# Side-chain changes in a minibinder against MobC

The target is the bacterial mobilisation protein MobC.

Target sequence: MDKRTIVRKVRLSPEEDALFMRKAARYKAVSAMIRDAVRQFDDTATHGKVKALKEMTALYRQYQQELSWLGGNFNQTVKRANELAIAEELTPQFFEQTLYPQVAEIQKLINSIKGELHDIAKEVSKL

Starting minibinder: MESDFEKKYKRLKRKTKKLLSLAQRLLDLWLEFIEKLEAGEDVDYDEFQKQADQIMKELDEVAKE

Backbone model:
């Protein structure tokens, strides 16, 4: 026969007590609800979510800055190419057929990755 | 067993790292090309285009990941 001989005390605010009473409504006693809640609690999942949020935040900060600098460097390259074309060092068609499409493709991929990073960070913040 | 979130995170991290590396290679290639043109130096257009095409091919593969 298992006897329940150990007492633990918990101080509750009025809001916490109201929550306890709501959760315990379908149980014979508040103590039965508490024992069931503890059996179901998965502490590992909560710690994993906090770790994932920290890692995702660091990844977001690191790559957002690097991706933004890369985009800026390509914009500077385009400006220098345009100066060469204006000075008639090369035909504008060469840059329009090579550099401009390449920059556009890279910018599109950068924006796609930034969007995915943002969506993941938003999902993690809801955990 | 990895969660769907962990798989998504690892894929995106790898994809971003590949993009940064390839885009930096392309930037360096273009800056070298432009610097030679600004200095009046001869440039090998066929070799430049070959290297740029390879980098863009690899970027297309990254976009599909």
């Amino acid at each position: 026969m298992d006897k329940r001989t150990i007492v633990r005390k918990v101080r509750l605010s009025p809001e916490e007590d109201a929550l306890f009473m709501r959760k315990a409504a379908r149980y014979k006693a508040v103590s039965a609800m508490i024992r069931d809640a503890v059996r179901q609690f998965d502490d590992t999942a909560t710690h994993g979510k906090v770790k994932a949020l920290k890692e995702m935040t660091a990844l977001y900060r690191q790559y957002q800055q690097e991706l933004s600098w890369l985009g800026g460097n390509f914009n500077q390259t385009v400006k220098r190419a345009n100066e060469l074309a204006i000075a008639e060092e090369l035909t504008p068609q060469f840059f329009e057929q090579t550099l401009y499409p390449q920059v556009a493709e890279i910018q599109k991929l950068i924006n796609s990755i930034k969007g995915e990073l943002h969506d993941i960070a938003k999902e993690v913040s809801k955990l | 067993m990895e969660s769907d979130f962990e798989k998504k995170y690892k894929r995106l991290k790898r994809k971003t790292k590949k993009l940064l590396s390839l885009a930096q290679r392309l930037l360096d290639l273009w800056l070298e090309f432009i610097e030679k043109l600004e200095a009046g130096e001869d440039v090998d257009y066929d070799e430049f285009q070959k290297q740029a095409d390879q980098i863009m091919k690899e970027l297309d593969e990254v976009a599909k990941e």

All structures and shifts in binding described here are computed predictions, not measurements.

## The target's Phe94–Ile120 stretch

Trial 1 makes Gln49→Arg in the binder's second helix, and by the model the design is more likely to bind. Glutamine grazes target Thr98, whereas arginine grazes target Phe94, which explains little. The benefit may be indirect, since binder Trp30 trades target Phe94, Phe95 and Thr98 for Thr77, Val78 and Val103. This design becomes the parent, the running best on which changes are made.

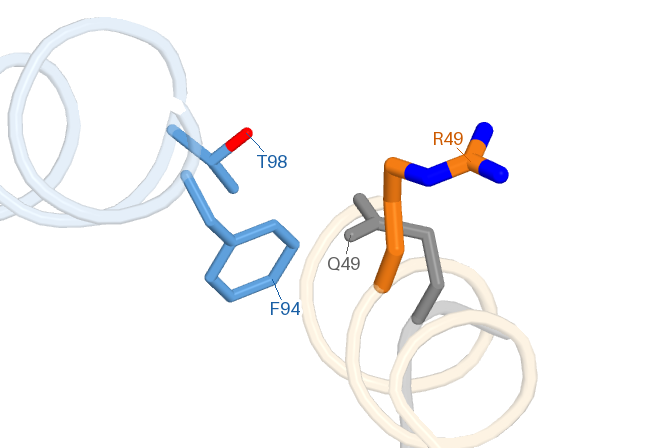
Gln49→Arg, with the old side chain in gray, the new one in orange, and target Phe94 and Thr98 in blue. Dashes in these pictures mark polar contacts in a single prediction; a bond that most other predictions lack is treated as absent in the text.

In trial 2, Leu12→Ala in the first helix leaves the predicted likelihood of binding about the same. Leucine rests against target Ile113, Glu116, Leu117 and Ile120, while alanine only just reaches the last three. The bulk appears dispensable, but the change is not kept.

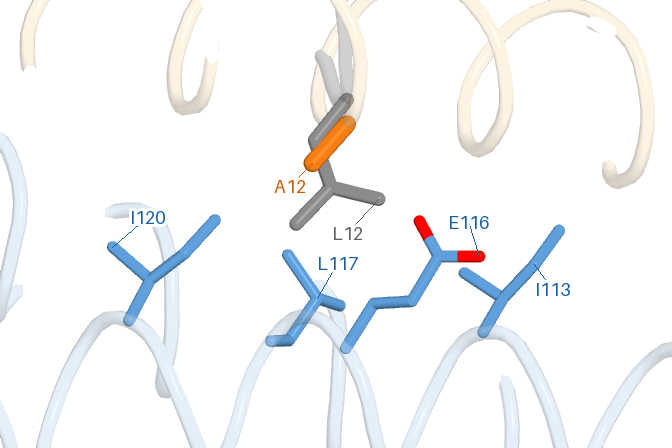
Leu12→Ala beside target Ile113, Glu116, Leu117 and Ile120.

Leu59→Met, in the second helix, makes the trial 3 design less likely to bind, by the model. Leucine meets target Ile106 and Leu109, and methionine retains only Leu109. A branched side chain may fit this hydrophobic patch better than a flexible, linear one, and the parent keeps leucine.

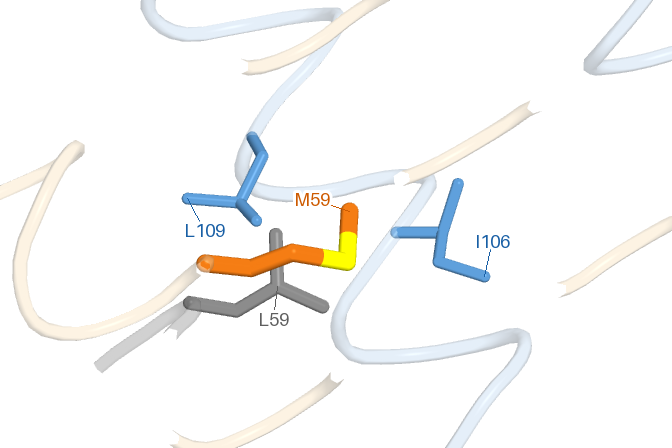
Leu59→Met with target Ile106 and Leu109.

Trial 4, Lys15→Arg in the first helix, makes no clear difference in the model. Arginine preserves the salt bridge to target Glu116, as expected of another positive side chain, but gives up contact with target Ile113. Lysine stays.

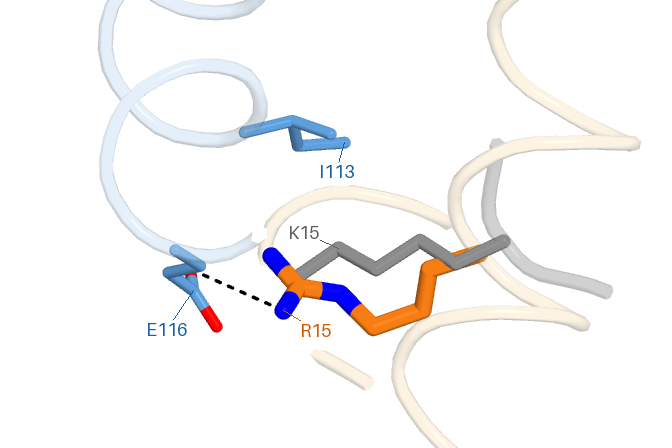
Lys15→Arg near target Ile113 and Glu116.

## From target Asn73 to the Thr91 loop

With Leu27→Ala in the first helix, trial 5 lowers the modelled likelihood of binding. Leucine lies against target Asn73 and Phe74, whereas alanine reaches only Phe74. A methyl group probably covers too little of this surface, and the change is dropped.

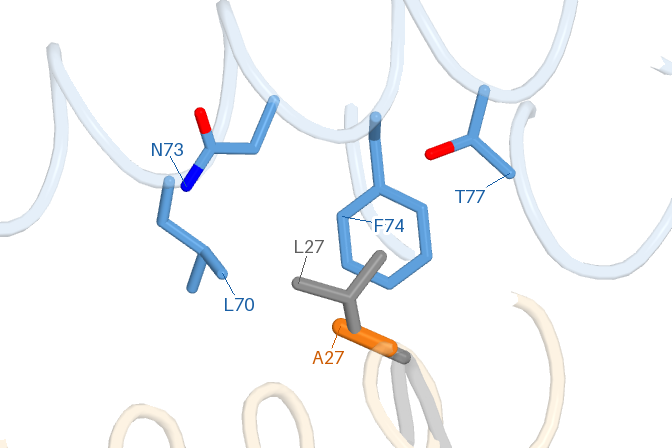
Leu27→Ala facing target Leu70, Asn73, Phe74 and Thr77.

Trial 6 introduces Glu38→Lys late in the first helix, and the model finds the design far less likely to bind. Both side chains touch target Leu84, but glutamate forms a salt bridge with target Arg80, while lysine sets a positive charge beside it. Turning attraction into repulsion is the likely cause, although binder Trp30 also shifts away from target Thr77 and Val78. Glutamate is retained.

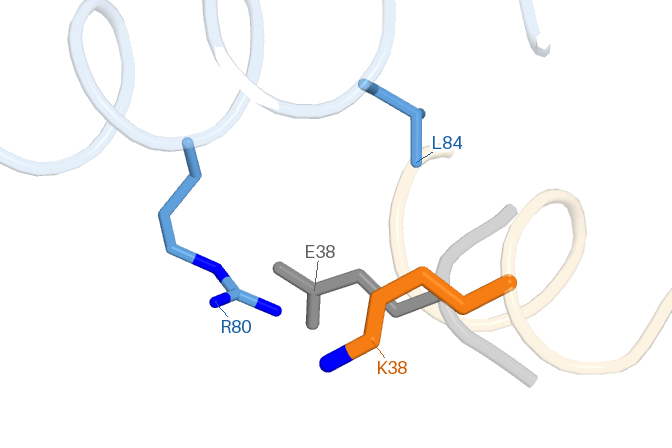
Glu38→Lys next to target Arg80 and Leu84.

After Tyr45→Trp in the second helix, in trial 7, binding is predicted to be less likely. Tyrosine contacts target Leu90, Thr91 and Phe94, and hydrogen-bonds to both the backbone and side chain of Thr91. Tryptophan keeps the hydrophobic partners but loses Thr91, suggesting that a larger ring cannot replace the hydroxyl at this loop. Tyrosine stays.

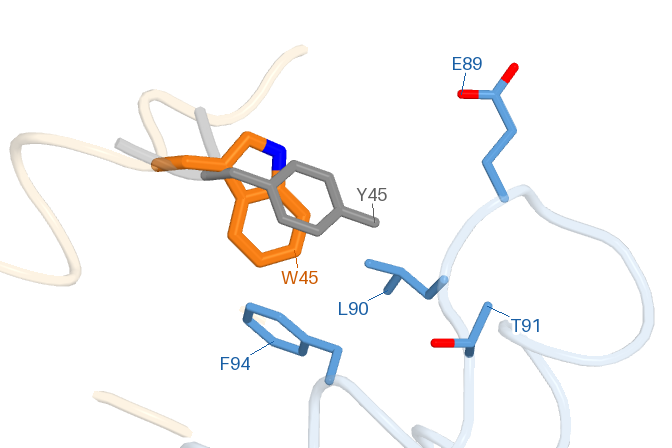
Tyr45→Trp with target Glu89, Leu90, Thr91 and Phe94.

## Around target Gln102

Trial 8 changes both helices with Glu35→Asp/Met56→Tyr, giving a design less likely to bind, by the model. Aspartate turns a marginal contact with target Arg80 into a salt bridge. Tyrosine hydrogen-bonds to the backbone of target Gln102 but loses methionine's contact with target Glu105, and the bridge from binder Lys15 to target Glu116 also disappears. This trial cannot separate the two changes, and neither is kept.

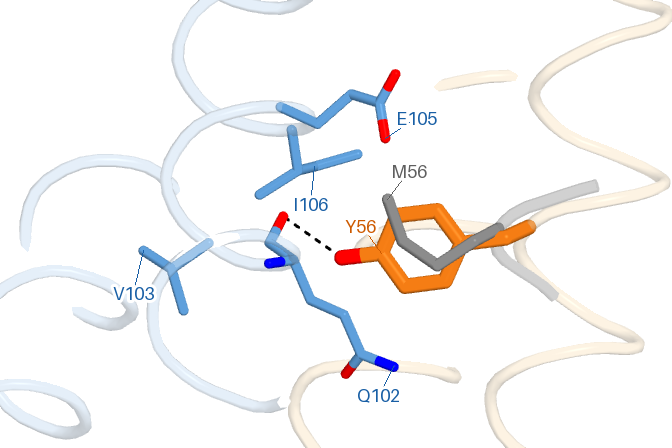
Met56→Tyr among target Gln102, Val103, Glu105 and Ile106.

In trial 9, Ala52→Ser in the second helix raises the predicted likelihood of binding. Alanine only brushes target Gln102, whereas serine hydrogen-bonds to it. The hydroxyl plausibly gives this amide a partner while adding little bulk. Ser52 joins Arg49 in the parent.

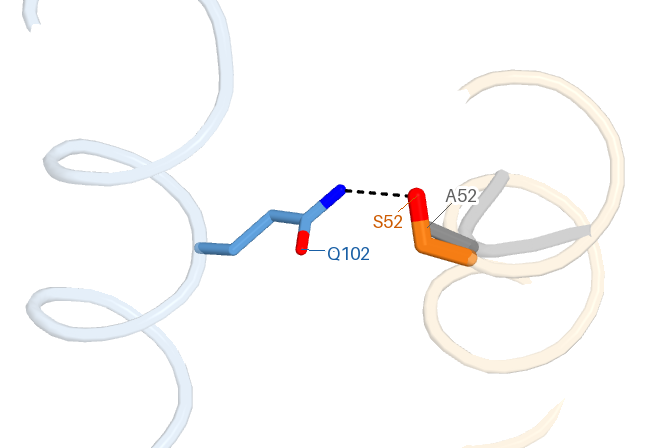
Ala52→Ser opposite target Gln102.

Trial 10 makes Met56→Tyr alone, and the model rates binding as less likely. Methionine spans target Gln102, Glu105 and Ile106. Tyrosine again bonds to the Gln102 backbone, this time losing Ile106. In both trials the rigid ring seems to follow the surface less well than methionine, which remains in the parent.

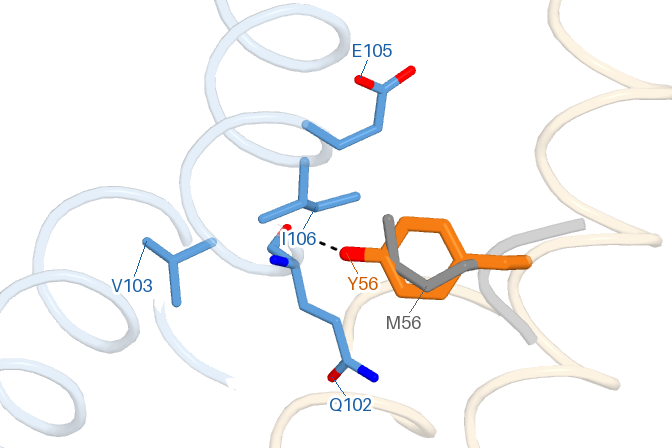
Met56→Tyr beside target Gln102, Val103, Glu105 and Ile106.

## The middle of the binder's first helix

Lys17→Arg/Ala23→Lys, in trial 11, yields a design that is less likely to bind according to the model. Arginine loses lysine's contact with target Tyr63 and finds no lasting replacement. Lys23 touches target Leu70 as alanine does, but brings a charge to a hydrophobic surface. Either change could be responsible, and both are dropped.

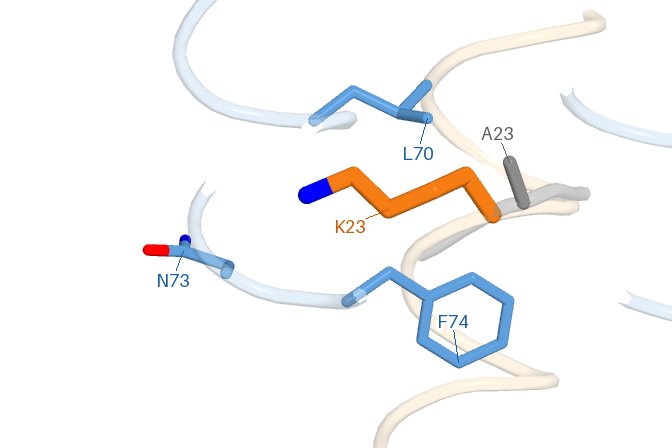
Ala23→Lys near target Leu70, Asn73 and Phe74.

Trial 12, Leu27→Phe, is about as likely to bind as the parent, by the model. The ring contacts target Asn73 and Phe74 just as leucine does. Taken with the alanine result, this suggests that the position needs enough hydrophobic bulk to reach both and gains nothing from more. Leucine stays.

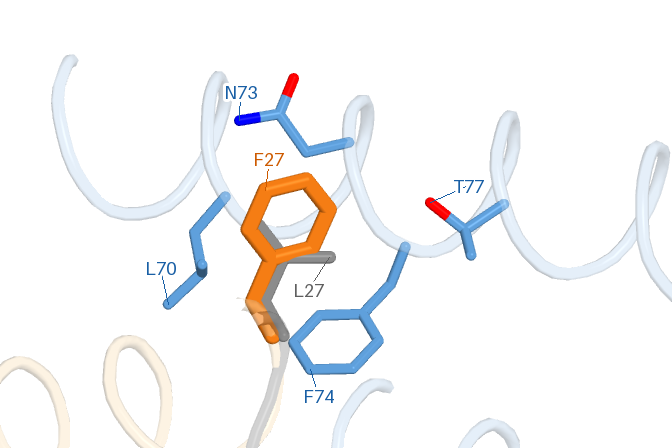
Leu27→Phe with target Leu70, Asn73, Phe74 and Thr77.

Leu31→Phe in trial 13 leaves the prediction essentially unmoved. Leucine skims target Thr77 and Arg80, and phenylalanine settles more firmly against Thr77. Covering this small, partly polar residue apparently adds little, and the change is not adopted.

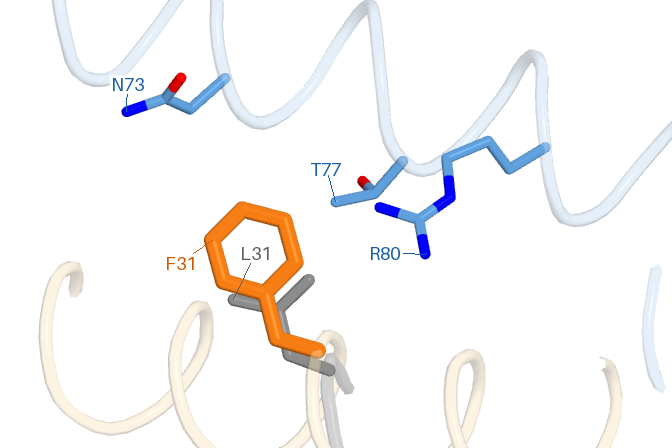
Leu31→Phe alongside target Asn73, Thr77 and Arg80.

## Between target Tyr63 and Glu116

Trial 14 combines Leu12→Ser/Lys13→Phe in the first helix, with no clear shift in the modelled likelihood of binding. Phenylalanine keeps lysine's contacts with target Leu59 and Tyr63 and adds Tyr60 and Leu117. Serine retains only faint contact with target Glu116, Leu117 and Ile120. The effects may cancel or may both be small, and the parent stands.

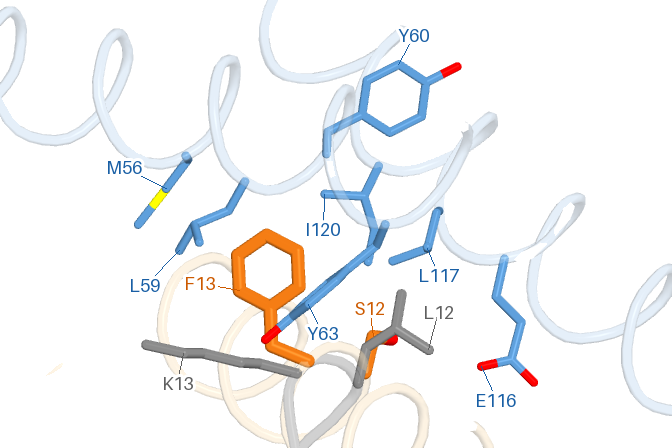
Leu12→Ser/Lys13→Phe with target residues including Leu59, Tyr60, Tyr63, Leu117 and Ile120.

With Lys15→Ile in trial 15, the model finds binding about equally likely. The salt bridge to target Glu116 is lost, and isoleucine hardly reaches target Ile113. Binder Arg11 now pairs with Glu116, which may compensate. The parent keeps lysine.

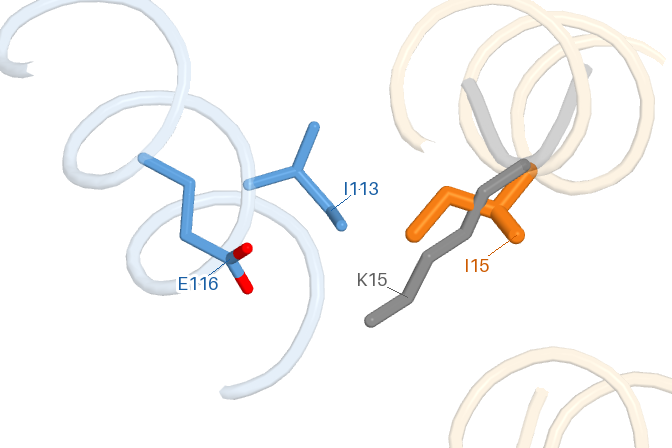
Lys15→Ile beside target Ile113 and Glu116.

Trial 16 makes Lys13→Phe/Ala23→Met, and the result is more likely to bind, by the model. Phenylalanine adds target Met56, Tyr60 and Leu117 to lysine's partners, Leu59 and Tyr63. Methionine extends beyond target Leu70 to Leu109 and Ile110. Both plausibly bury more hydrophobic surface, though this trial cannot divide the credit. Both enter the parent.

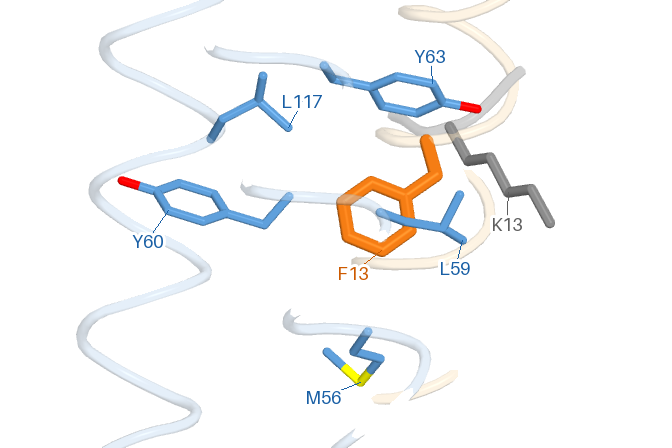
Lys13→Phe among target Met56, Leu59, Tyr60, Tyr63 and Leu117.

In trial 17, Phe13→Asn leaves the design about as likely to bind in the model. The ring's broad contacts give way to a hydrogen bond with target Tyr63, while binder Tyr9 and Leu12 pick up target Tyr60. This hints that Met23 matters more to the preceding gain, although the new contacts may simply make up for the ring. Phe13 stays.

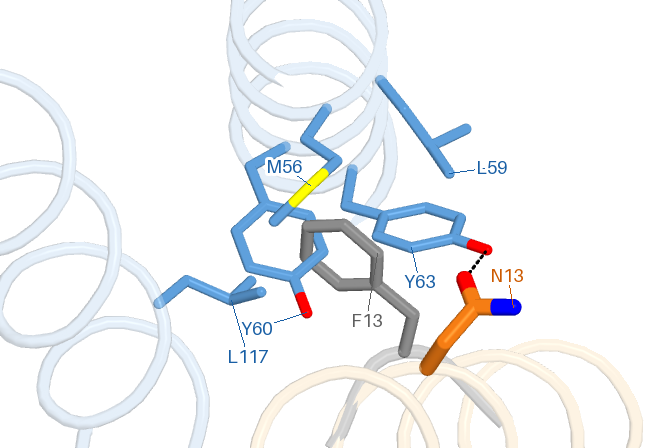
Phe13→Asn facing target Met56, Leu59, Tyr60, Tyr63 and Leu117.

## The binder's second helix

Arg49→Leu/Ser52→Tyr, in trial 18, reduces the predicted likelihood of binding. Leucine touches target Phe94 as arginine does, and tyrosine leans on target Gln102 without serine's hydrogen bond. Binder Asp53 also loses its hydrogen bond to Gln102, and binder Met56 loses target Gln102 and Ile106. Crowding by tyrosine is a plausible cause, but removing arginine may contribute. Neither change is kept.

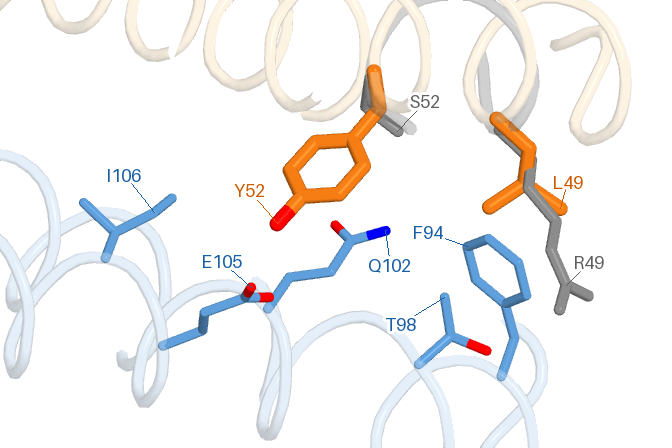
Arg49→Leu/Ser52→Tyr with target Phe94, Thr98, Gln102, Glu105 and Ile106.

## The whole interface

The best design comes from trial 16 and carries Lys13→Phe/Ala23→Met/Gln49→Arg/Ala52→Ser. By the model it is far more likely to bind than the starting design, and its interface is predicted with confidence.

Final sequence: MESDFEKKYKRLFRKTKKLLSLMQRLLDLWLEFIEKLEAGEDVDYDEFRKQSDQIMKELDEVAKE

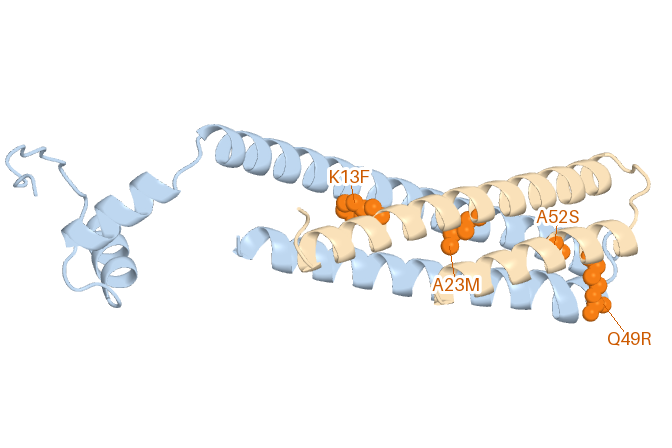
The final complex, with the target in pale blue, the binder in pale orange and side chains that differ from the start as orange spheres.

Against MobC, the predictions favor a long hydrophobic face with a few well-placed polar groups. The clearest polar preferences are an acid at binder position 38 opposite target Arg80, tyrosine at 45 for target Thr91, and a small hydrogen-bonding side chain at 52 for target Gln102. Arginine is favored over glutamine at 49, possibly through the seating of binder Trp30, which makes broad contacts but is itself untested.

Along the binder's hydrophobic face, the predictions favor leucine or phenylalanine at 27, methionine at 56, leucine at 59, and methionine at 23 alongside phenylalanine or asparagine at 13. Positions 12, 15 and 31 tolerate the substitutions tried.

The model most strongly disfavors a positive charge at binder position 38. It also disfavors alanine at 27, tryptophan at 45, tyrosine at 56 and methionine at 59. Lysine at 23 and tyrosine at 52 are suspect as well, though each is seen only alongside another change.